Mutational analysis of a nanobody designed against a Cellulomonas DUF1540 protein

Target, a DUF1540 domain-containing protein from Cellulomonas: MSTLMDMPAVAECSVAGCSYNDHSHCHAAAVNIGGATGDAQCTTFFPLGTKGGLDKVITHVGACQRAECVHNTSLECTAESIRVGAGHEEADCLTFSPR

Starting nanobody (VHH): QVQLVESGGGMVQPGGSLRLSCAASGFTFSDDFMSWVRRAPGKGPEWVSDIFDDGRFIWYADSVKGRFTISRDNAKNTLYLQMNSLKPEDTALYYCARHATYGPPSDNHWGQGTQVTVSS

Predicted starting complex, target first:
């Protein structure tokens, strides 16, 4: 079985322009959280103009590169869940909390 | 310069196979999440498959699941799509897409595409 199920869920995504978003839920199997500086970004964001992703899924955080986040341990998120939405960029991790 | 160059398309009969390649240059390919997307004649883009930077998480659109296999070779900076049991409805221009991990969304890129035509 996939170890992805042990990682935090993406509880909500308000980025309606993402092809994986349907009714405020992500339909990718997993997201990658990145960005070099500033706000953490959902780099799985994909504005195709058509809906994609999996029909039934609970999306998990597959990886997070923002080691300065209080929830990050060894590039893995330890939050109970995350939310994704608009910040400085169109698709930010709104749960990001830098030390 | 960031470049993504797709190749391996062509004409095949229903039931045939093709292997698409996407050669990446101008960025650190092994850092980035990658996708395959296709565009059939007269239709909008359709997501096909995703793969994480190290290949550990992979998933597919229902329309191709069990027939297509995404893979990557980070040492060769190349993304692949093995397409088996091809159907006429798989006819499309196939693109690879980069999701930049360490840059803004403007660093994301698409290739020019490679044409796949499935007909008798």
């Amino acid at each position: 079985m996939s170890t992805l199920m042990d990682m935090p869920a993406v509880a909500e995504c308000s980025v309606a322009g993402c092809s994986y978003n349907d009714h405020s839920h992500c339909h990718a199997a997993a997201v990658n959280i990145g960005g070099a500086t500033g706000d953490a970004q959902c780099t799985t964001f994909f504005p195709l103009g058509t809906k994609g992703g999996l029909d039934k899924v609970i999306t998990h955080v597959g990886a997070c590169q923002r080691a300065e986040c209080v929830h990050n341990t060894s590039l893995e998120c330890t939050a109970e869940s995350i939310r994704v939405g608009a910040g400085h960029e169109e698709a930010d991790c709104l749960t990001f909390s830098p030390r | 310069q960031v470049q993504l160059v797709e190749s391996g398309g062509g004409m095949v009969q229903p039931g045939g196979s093709l292997r698409l390649s996407c050669a990446a240059s101008g960025f650190t390919f092994s850092d980035d999440f990658m996708s395959w997307v296709r565009r059939a004649p007269g239709k909008g883009p359709e997501w096909v498959s995703d793969i994480f930077d190290d290949g550990r998480f992979i998933w597919y659109a229902d329309s191709v699941k069990g027939r297509f296999t995404i893979s990557r070779d980070n040492a060769k900076n190349t993304l692949y799509l093995q397409m088996n049991s091809l159907k006429p409805e798989d006819t499309a221009l196939y693109y690879c897409a980069r999701h930049a991990t360490y840059g803004p969304p403007s660093d994301n890129h698409w290739g020019q595409g490679t044409q796949v035509t499935v007909s008798s």

The site consisted mostly of target loops. Target Phe46 and Leu48 lay against the nanobody framework, target Tyr20 met nanobody Trp47 and Asp50, and the aromatic residues of CDR2 covered the surface around target Ala30. CDR3 formed hydrogen bonds with target Asn32, Gly35, Thr43 and Gln65.

All structures and binding effects were computed, and none was measured experimentally. Each mutant was made from the best design so far, called the template. Mutations were always in the nanobody, and target residues are identified as such. Numbering is sequential along each chain and follows no antibody scheme.

(1) Arg56His with Thr101Arg greatly reduced predicted binding. In the template, Arg56 hydrogen-bonded to the backbone of target Gly62, while Thr101 hydrogen-bonded to target Asn32 and Gly35 and rested against Gln65. The mutant could not be placed reliably on the target. A long arginine may not have fitted the threonine's space, although the shorter side chain at 56 could also have contributed.

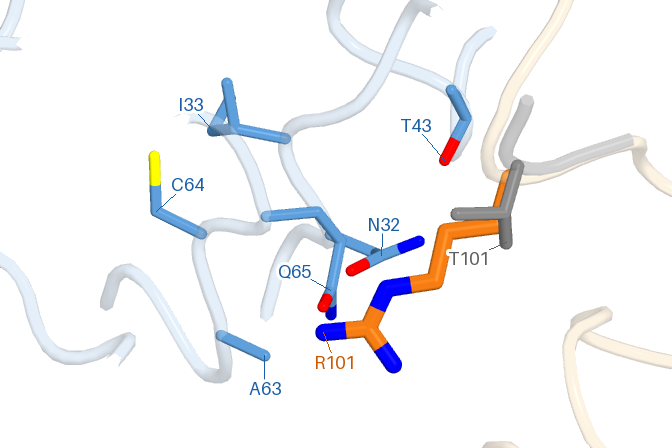
Thr101Arg overlaid on the template pose near target Asn32, Thr43 and Gln65, with the old side chain gray, the new one orange and target residues blue. In every panel, a dashed line is a polar contact in that particular model; the text counts only contacts that most of the models share.

(2) The Phe57Tyr, Ala100Gly mutant scored far below the template. Phe57 in CDR2 had contacted target Leu4, Met7 and Gly62, whereas Ala100 only grazed target Thr43. No dependable complex emerged. A hydroxyl on a nonpolar patch and a more flexible CDR3 backbone were both plausible costs.

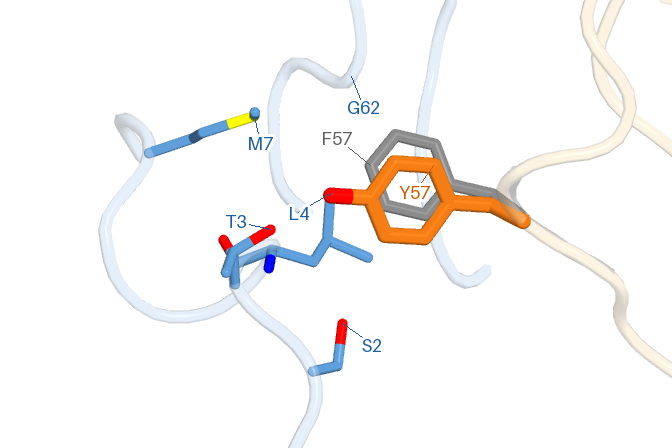
Phe57Tyr overlaid on the template pose, with target Leu4, Met7 and Gly62.

(3) With Asp54Asn, Phe57Tyr and Asp107Tyr, predicted binding was much weaker. Neither aspartate had made a persistent target contact, and the mutant's binding mode was uncertain. The recurrence of Phe57Tyr suggested that its hydroxyl suited target Leu4 and Met7 poorly, but it was not tested alone.

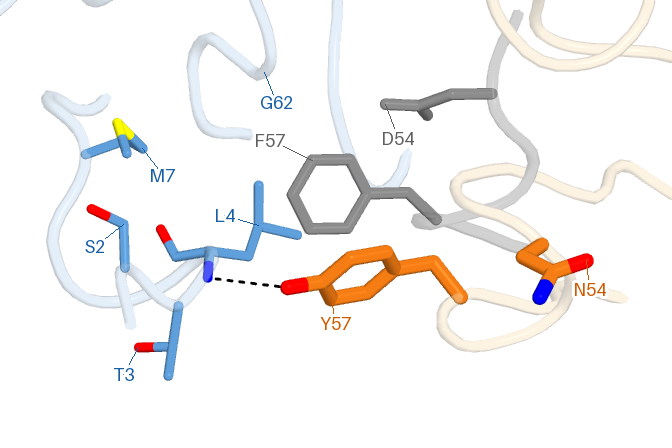
Phe57Tyr and Asp54Asn, with target Leu4, Met7 and Gly62.

(4) Asp53Ile, Ala100Pro and Pro105Tyr together improved predicted binding, and this mutant became the template. In CDR3, Tyr105 lay against target Phe45 and Pro47, whereas proline had only brushed target Gln41 and Glu89. Ile53 gained marginal contact with target Asn32, Ala63 and Gln65, and Pro100 stayed at the edge of target Thr43. Elsewhere, Pro45, Asp50 and Phe52 gained packing against target Thr50, Tyr20 and Ala63, respectively, while Tyr102 lost its hydrogen bond to target Gln65. Broader packing, removal of a charge and a stiffer loop may each have helped.

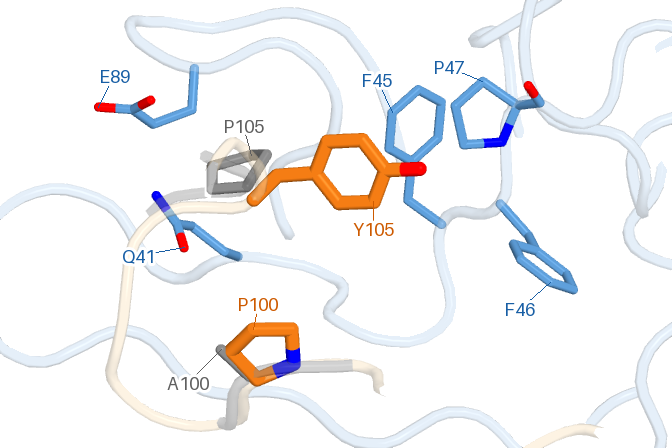
Pro105Tyr and Ala100Pro, with target Gln41, Phe45, Pro47 and Glu89.

(5) Ser35Trp, Trp59Ile and Thr101Gln were expected to reduce affinity sharply. Ser35 had adjoined target Phe46, Trp59 had spanned target Ala28, Ala29, Ala30 and Leu54, and Thr101 had hydrogen-bonded to target Asn32. Modeling gave no convincing placement. The larger residues at 35 and 101 may have crowded the interface, while isoleucine offered less surface than the indole it replaced.

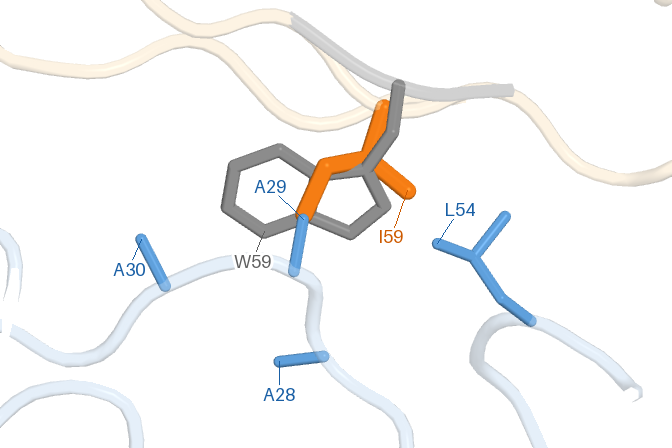
Trp59Ile overlaid on the template pose, with target Ala28, Ala29, Ala30 and Leu54.

(6) Phe33Gln with Asp54Phe scored above the template, and both mutations were carried forward. Gln33 in CDR1 preserved the phenylalanine's contact with target Thr44 and added a hydrogen bond to it. Phe54, like the aspartate, had no lasting target contact. Ile53 settled against target Asn32, while packing was lost between Asp50 and target Tyr20 and between Phe57 and target Ala30. Pairing an amide with the polar threonine was the most direct explanation, although an indirect contribution from Phe54 could not be excluded.

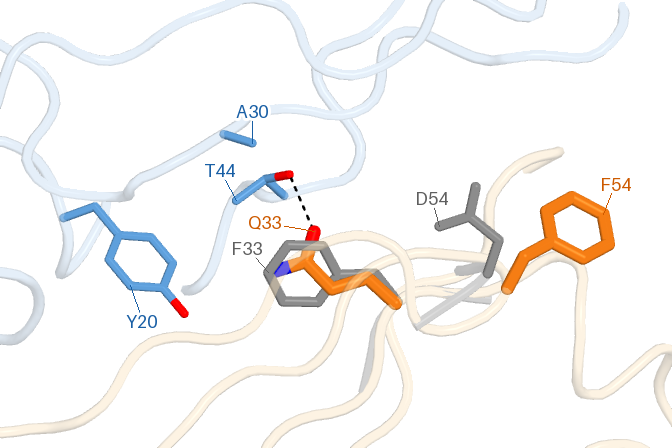
Phe33Gln and Asp54Phe, with target Tyr20, Ala30 and Thr44.

(7) The combination of Asp50Leu, Phe52Gly and Asn108Asp made predicted binding far weaker. Asp50 had hydrogen-bonded to target Tyr20, Phe52 had covered target Ala30, Val31, Asn32, Gly62 and Ala63, and Asn108 had touched target Phe46. The mutant had no well-defined orientation, perhaps because it removed a hydrogen-bond acceptor and a central ring while introducing a charge beside a hydrophobic residue.

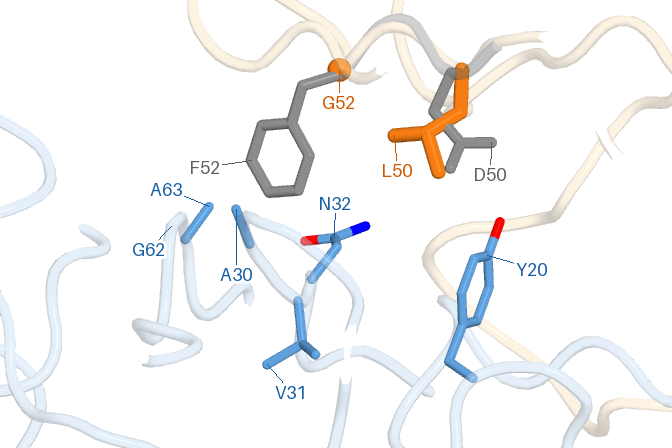
Phe52Gly and Asp50Leu overlaid on the template pose, with target Tyr20, Ala30, Asn32 and Ala63.

(8) Gln33Gly, Tyr102Phe and Tyr105Thr strongly reduced predicted binding. The original residues had engaged the target at Thr44, at Gln65, and across Gln41, Thr43 and Glu90, respectively. New contacts could not be assigned with confidence. Glycine's inability to reproduce the side-chain interactions of Gln33 was one possible cause, inseparable here from the CDR3 changes.

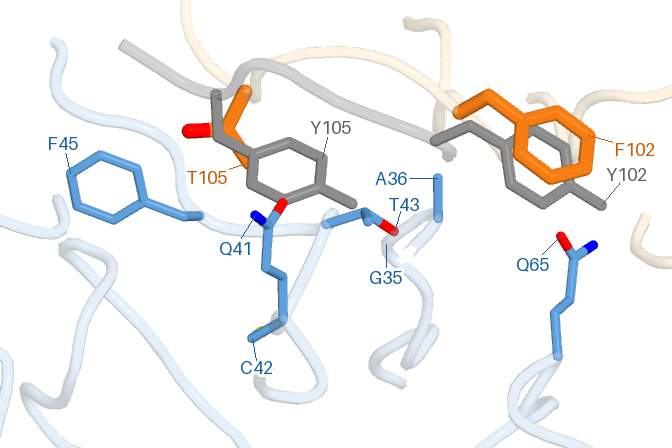
Tyr105Thr and Tyr102Phe, with target Gln41, Thr43 and Gln65.

(9) The Asp50Thr, Trp59Phe mutant scored far below the template. Thr50 lost the hydrogen bond to target Tyr20 and found no stable partner. Phe59 retained target Ala29 and Ala30 and reached Leu4, but gave up Ala28 and Leu54. Gln33, Trp47 and Ile53 also lost packing. The pattern suggested that the tyrosine hydroxyl favored a carboxylate partner, that the alanine-rich loop favored the larger ring, or both.

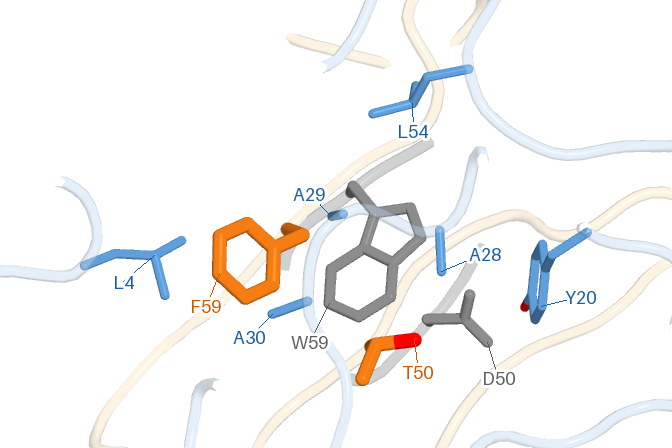
Trp59Phe and Asp50Thr, with target Leu4, Tyr20, Ala28 to Ala30 and Leu54.

(10) Tyr105Pro with Asn108Thr left predicted binding essentially unchanged, and the template was retained. The restored proline contacted target Gln41, Cys42 and Phe45 instead of Gln41, Thr43 and Glu90, and Thr108 maintained contact with target Phe46. His99 lost its hydrogen bond to the backbone of target Thr44. Neither that bond nor Tyr105 appeared essential in this setting.

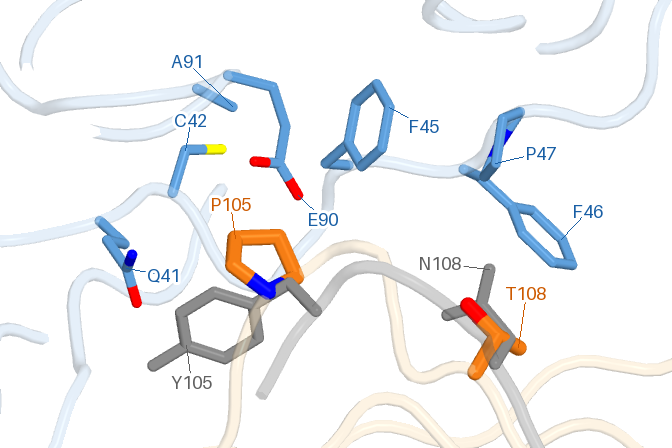
Tyr105Pro and Asn108Thr, with target Gln41, Cys42, Phe45 and Phe46.

(11) Phe57Trp, Tyr102Gln and Asn108Asp were expected to reduce affinity. Trp57 extended its contact from target Leu4 to Met7 and Gly62, and Tyr105 gained target Pro47. However, Gln102 shifted from target Gln65 to Ala36, and Asp108 disengaged from target Phe46, possibly because of its charge. Thr101 lost its interactions with target Asn32 and Gln65, and His99 its bond to target Thr44. The CDR3 losses apparently outweighed the added packing.

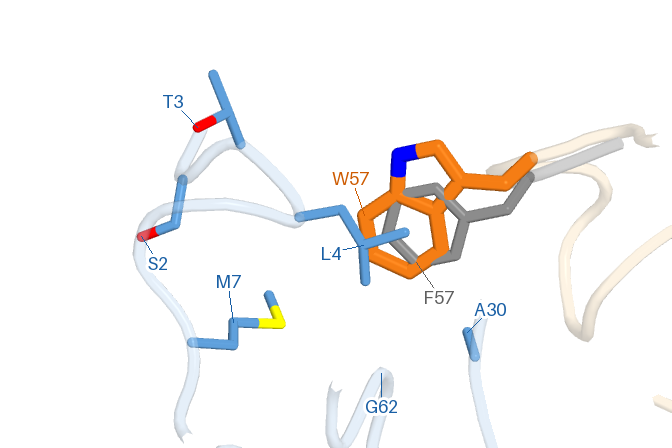
Phe57Trp, with target Leu4, Met7, Ala30 and Gly62.

(12) After Ile53Phe, Ala97Leu and Pro100Tyr, predicted binding was greatly reduced. Each larger residue kept its predecessor's target partner (Asn32, Phe46 and, marginally, Thr43), and Phe53 added target Ala63. Phe52 lost that same alanine, however, and the hydrogen bonds from His99 to target Thr43 and from Thr101 to target Asn32 disappeared. The extra bulk may have displaced neighboring residues.

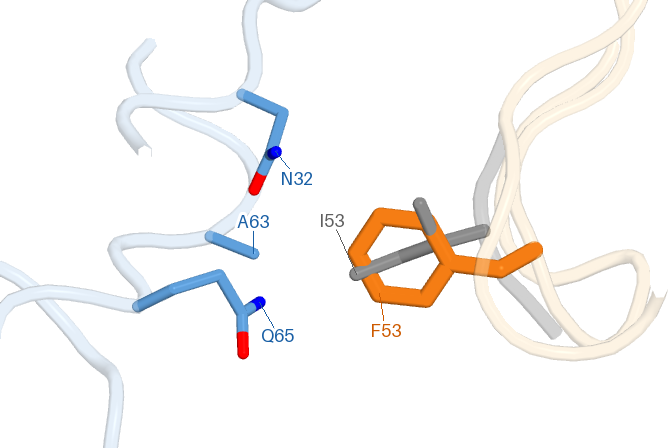
Ile53Phe, with target Asn32, Ala63 and Gln65.

(13) The mutant carrying Gln33Glu, His99Thr and Tyr102His scored far below the template. His99 had bonded to the backbone of target Thr43 and Thr44 and leaned on Phe46, with Gln33 also at target Thr44 and Tyr102 at target Gln65. No reliable arrangement was found. Threonine may have been too short to replace histidine, and glutamate lacked glutamine's side-chain hydrogen-bond donor.

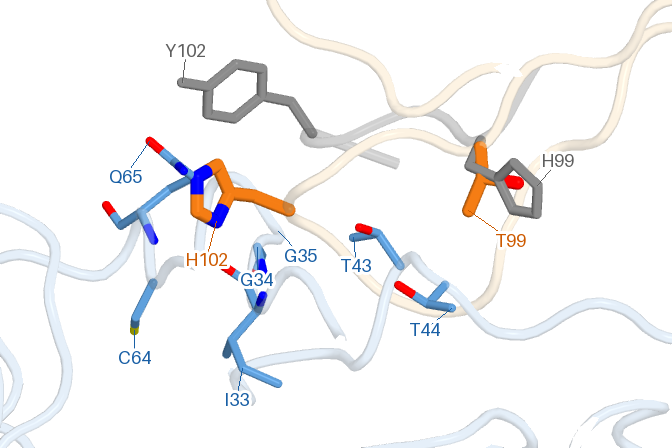
His99Thr and Tyr102His overlaid on the template pose, with target Thr43, Thr44 and Gln65.

(14) Asp50Ile with Arg56Phe gave much weaker predicted binding. In this template, Asp50 hydrogen-bonded to target Tyr20 and Arg56 to the backbone of target Ser2. The mutant's position was unresolved, but neither hydrophobic side chain could have supplied those bonds, which may explain the loss.

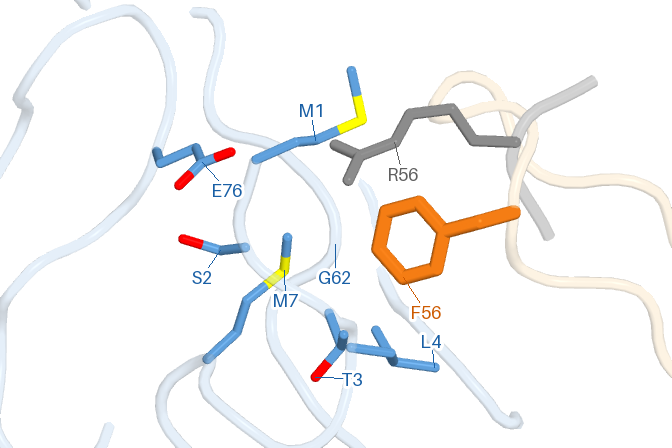
Arg56Phe overlaid on the template pose, with target Met1, Ser2, Leu4 and Glu76.

(15) Ser35Ile and Thr101Ser were expected to reduce affinity substantially. Ile35 still touched target Phe46, and Ser101 kept the hydrogen bonds to target Asn32 and Gly35 but no longer rested on Gln65. His99 exchanged its hydrogen bond to target Thr44 for packing. These modest changes did not fully explain so large an effect, although the missing threonine methyl or crowding at 35 may have contributed.

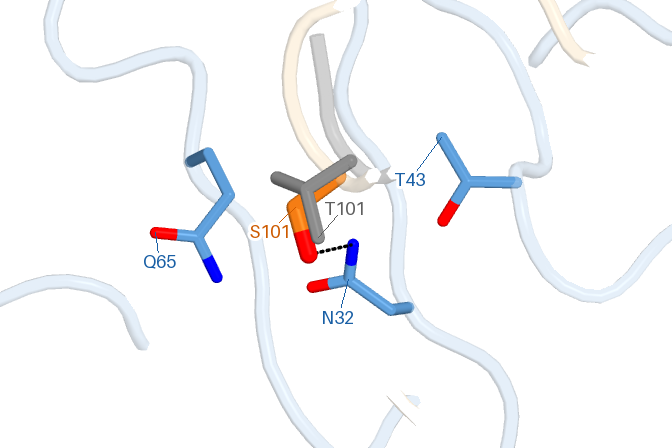
Thr101Ser, with target Asn32, Thr43 and Gln65.

(16) The Ala97Val, Tyr105Trp mutant scored about level with the template and was not adopted. Val97 remained against target Phe46. Trp105 hydrogen-bonded to target Gln41 and spread over Phe45, Glu89, Glu90 and Ala91, leaving Thr43, while His99 lost its bond to target Thr44. Wider contact at 105 thus came with no net predicted benefit.

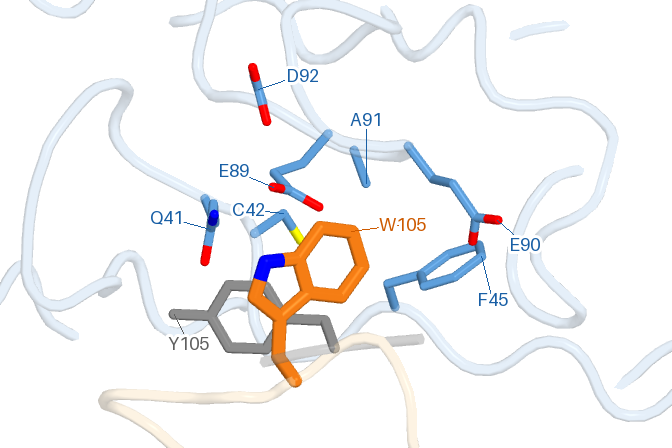
Tyr105Trp, with target Gln41, Phe45 and Glu89 to Ala91.

(17) Phe52Gln with Phe57Arg severely reduced predicted binding. Phe52 had covered the patch around target Ala30 and Gly62, and Phe57 had met target Leu4. The model gave no trustworthy complex. Flexible polar side chains were probably poor replacements for rings on these largely nonpolar surfaces.

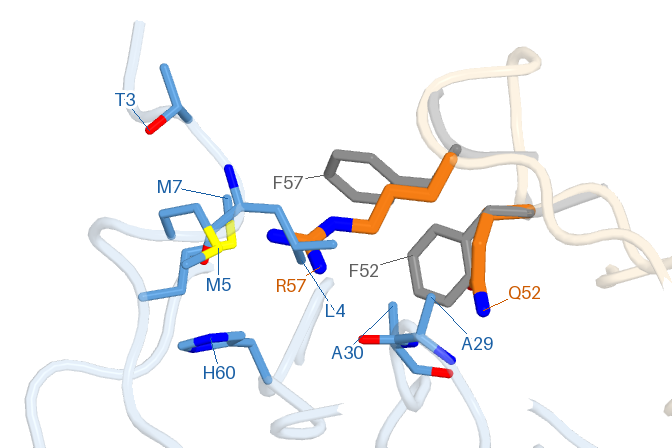
Phe52Gln and Phe57Arg overlaid on the template pose, with target Leu4, Met7, Ala29 and Ala30.

(18) For Phe52Pro with Pro100Asn, predicted binding was far weaker. The mutant's contacts could not be established. Because Pro100 had only skimmed target Thr43, loss of the broad Phe52 contact around target Ala30 was the likelier cause, although either mutation could have altered its loop's backbone.

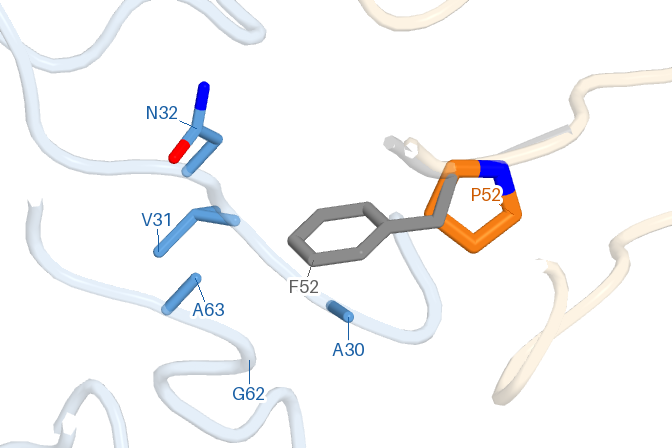
Phe52Pro overlaid on the template pose, with target Ala30 to Asn32, Gly62 and Ala63.

The best design was mutant 6, which carried Phe33Gln, Asp53Ile, Asp54Phe, Ala100Pro and Pro105Tyr. It scored far above the starting nanobody, and its interface was predicted with confidence.

Final sequence: QVQLVESGGGMVQPGGSLRLSCAASGFTFSDDQMSWVRRAPGKGPEWVSDIFIFGRFIWYADSVKGRFTISRDNAKNTLYLQMNSLKPEDTALYYCARHPTYGPYSDNHWGQGTQVTVSS

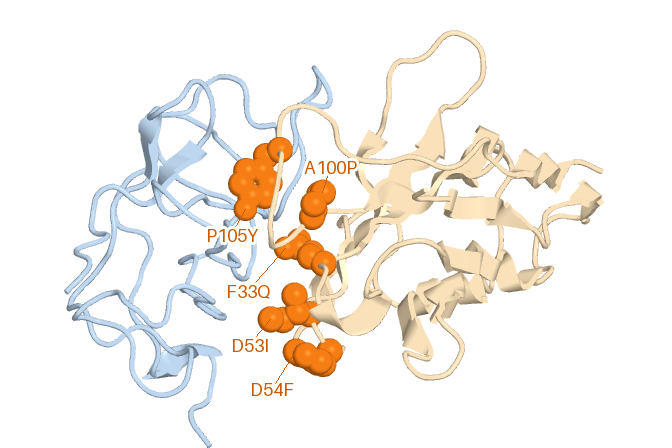
The final complex, with the target pale blue, the nanobody pale orange and side chains that differ from the start as orange spheres.

Overall, the predictions favored aromatic coverage of the target's nonpolar surfaces, with Phe52 around target Ala30 and Gly62, Trp59 over target Ala28 to Ala30 and Leu54, and Phe57 at target Leu4. Framework Val37 and Trp110 held target Phe46 and Leu48, with small residues at 35 and 97 beside the phenylalanine. The favored polar pairings were Asp50 with target Tyr20, Gln33 with target Thr44, His99 with the backbone of target Thr43, and Thr101 with target Asn32 and, through its backbone, Gly35. Ile53, Phe54 and Pro100 accompanied gains, while position 105 accommodated tyrosine, proline or tryptophan.

Because mutations were always combined, these individual preferences remained inferences. The predictions disfavored replacing Asp50, Phe52, Trp59, His99 or Thr101, placing tyrosine or arginine at 57, putting a negative charge at 108, and crowding target Phe46 with bulky residues at 35 or 97.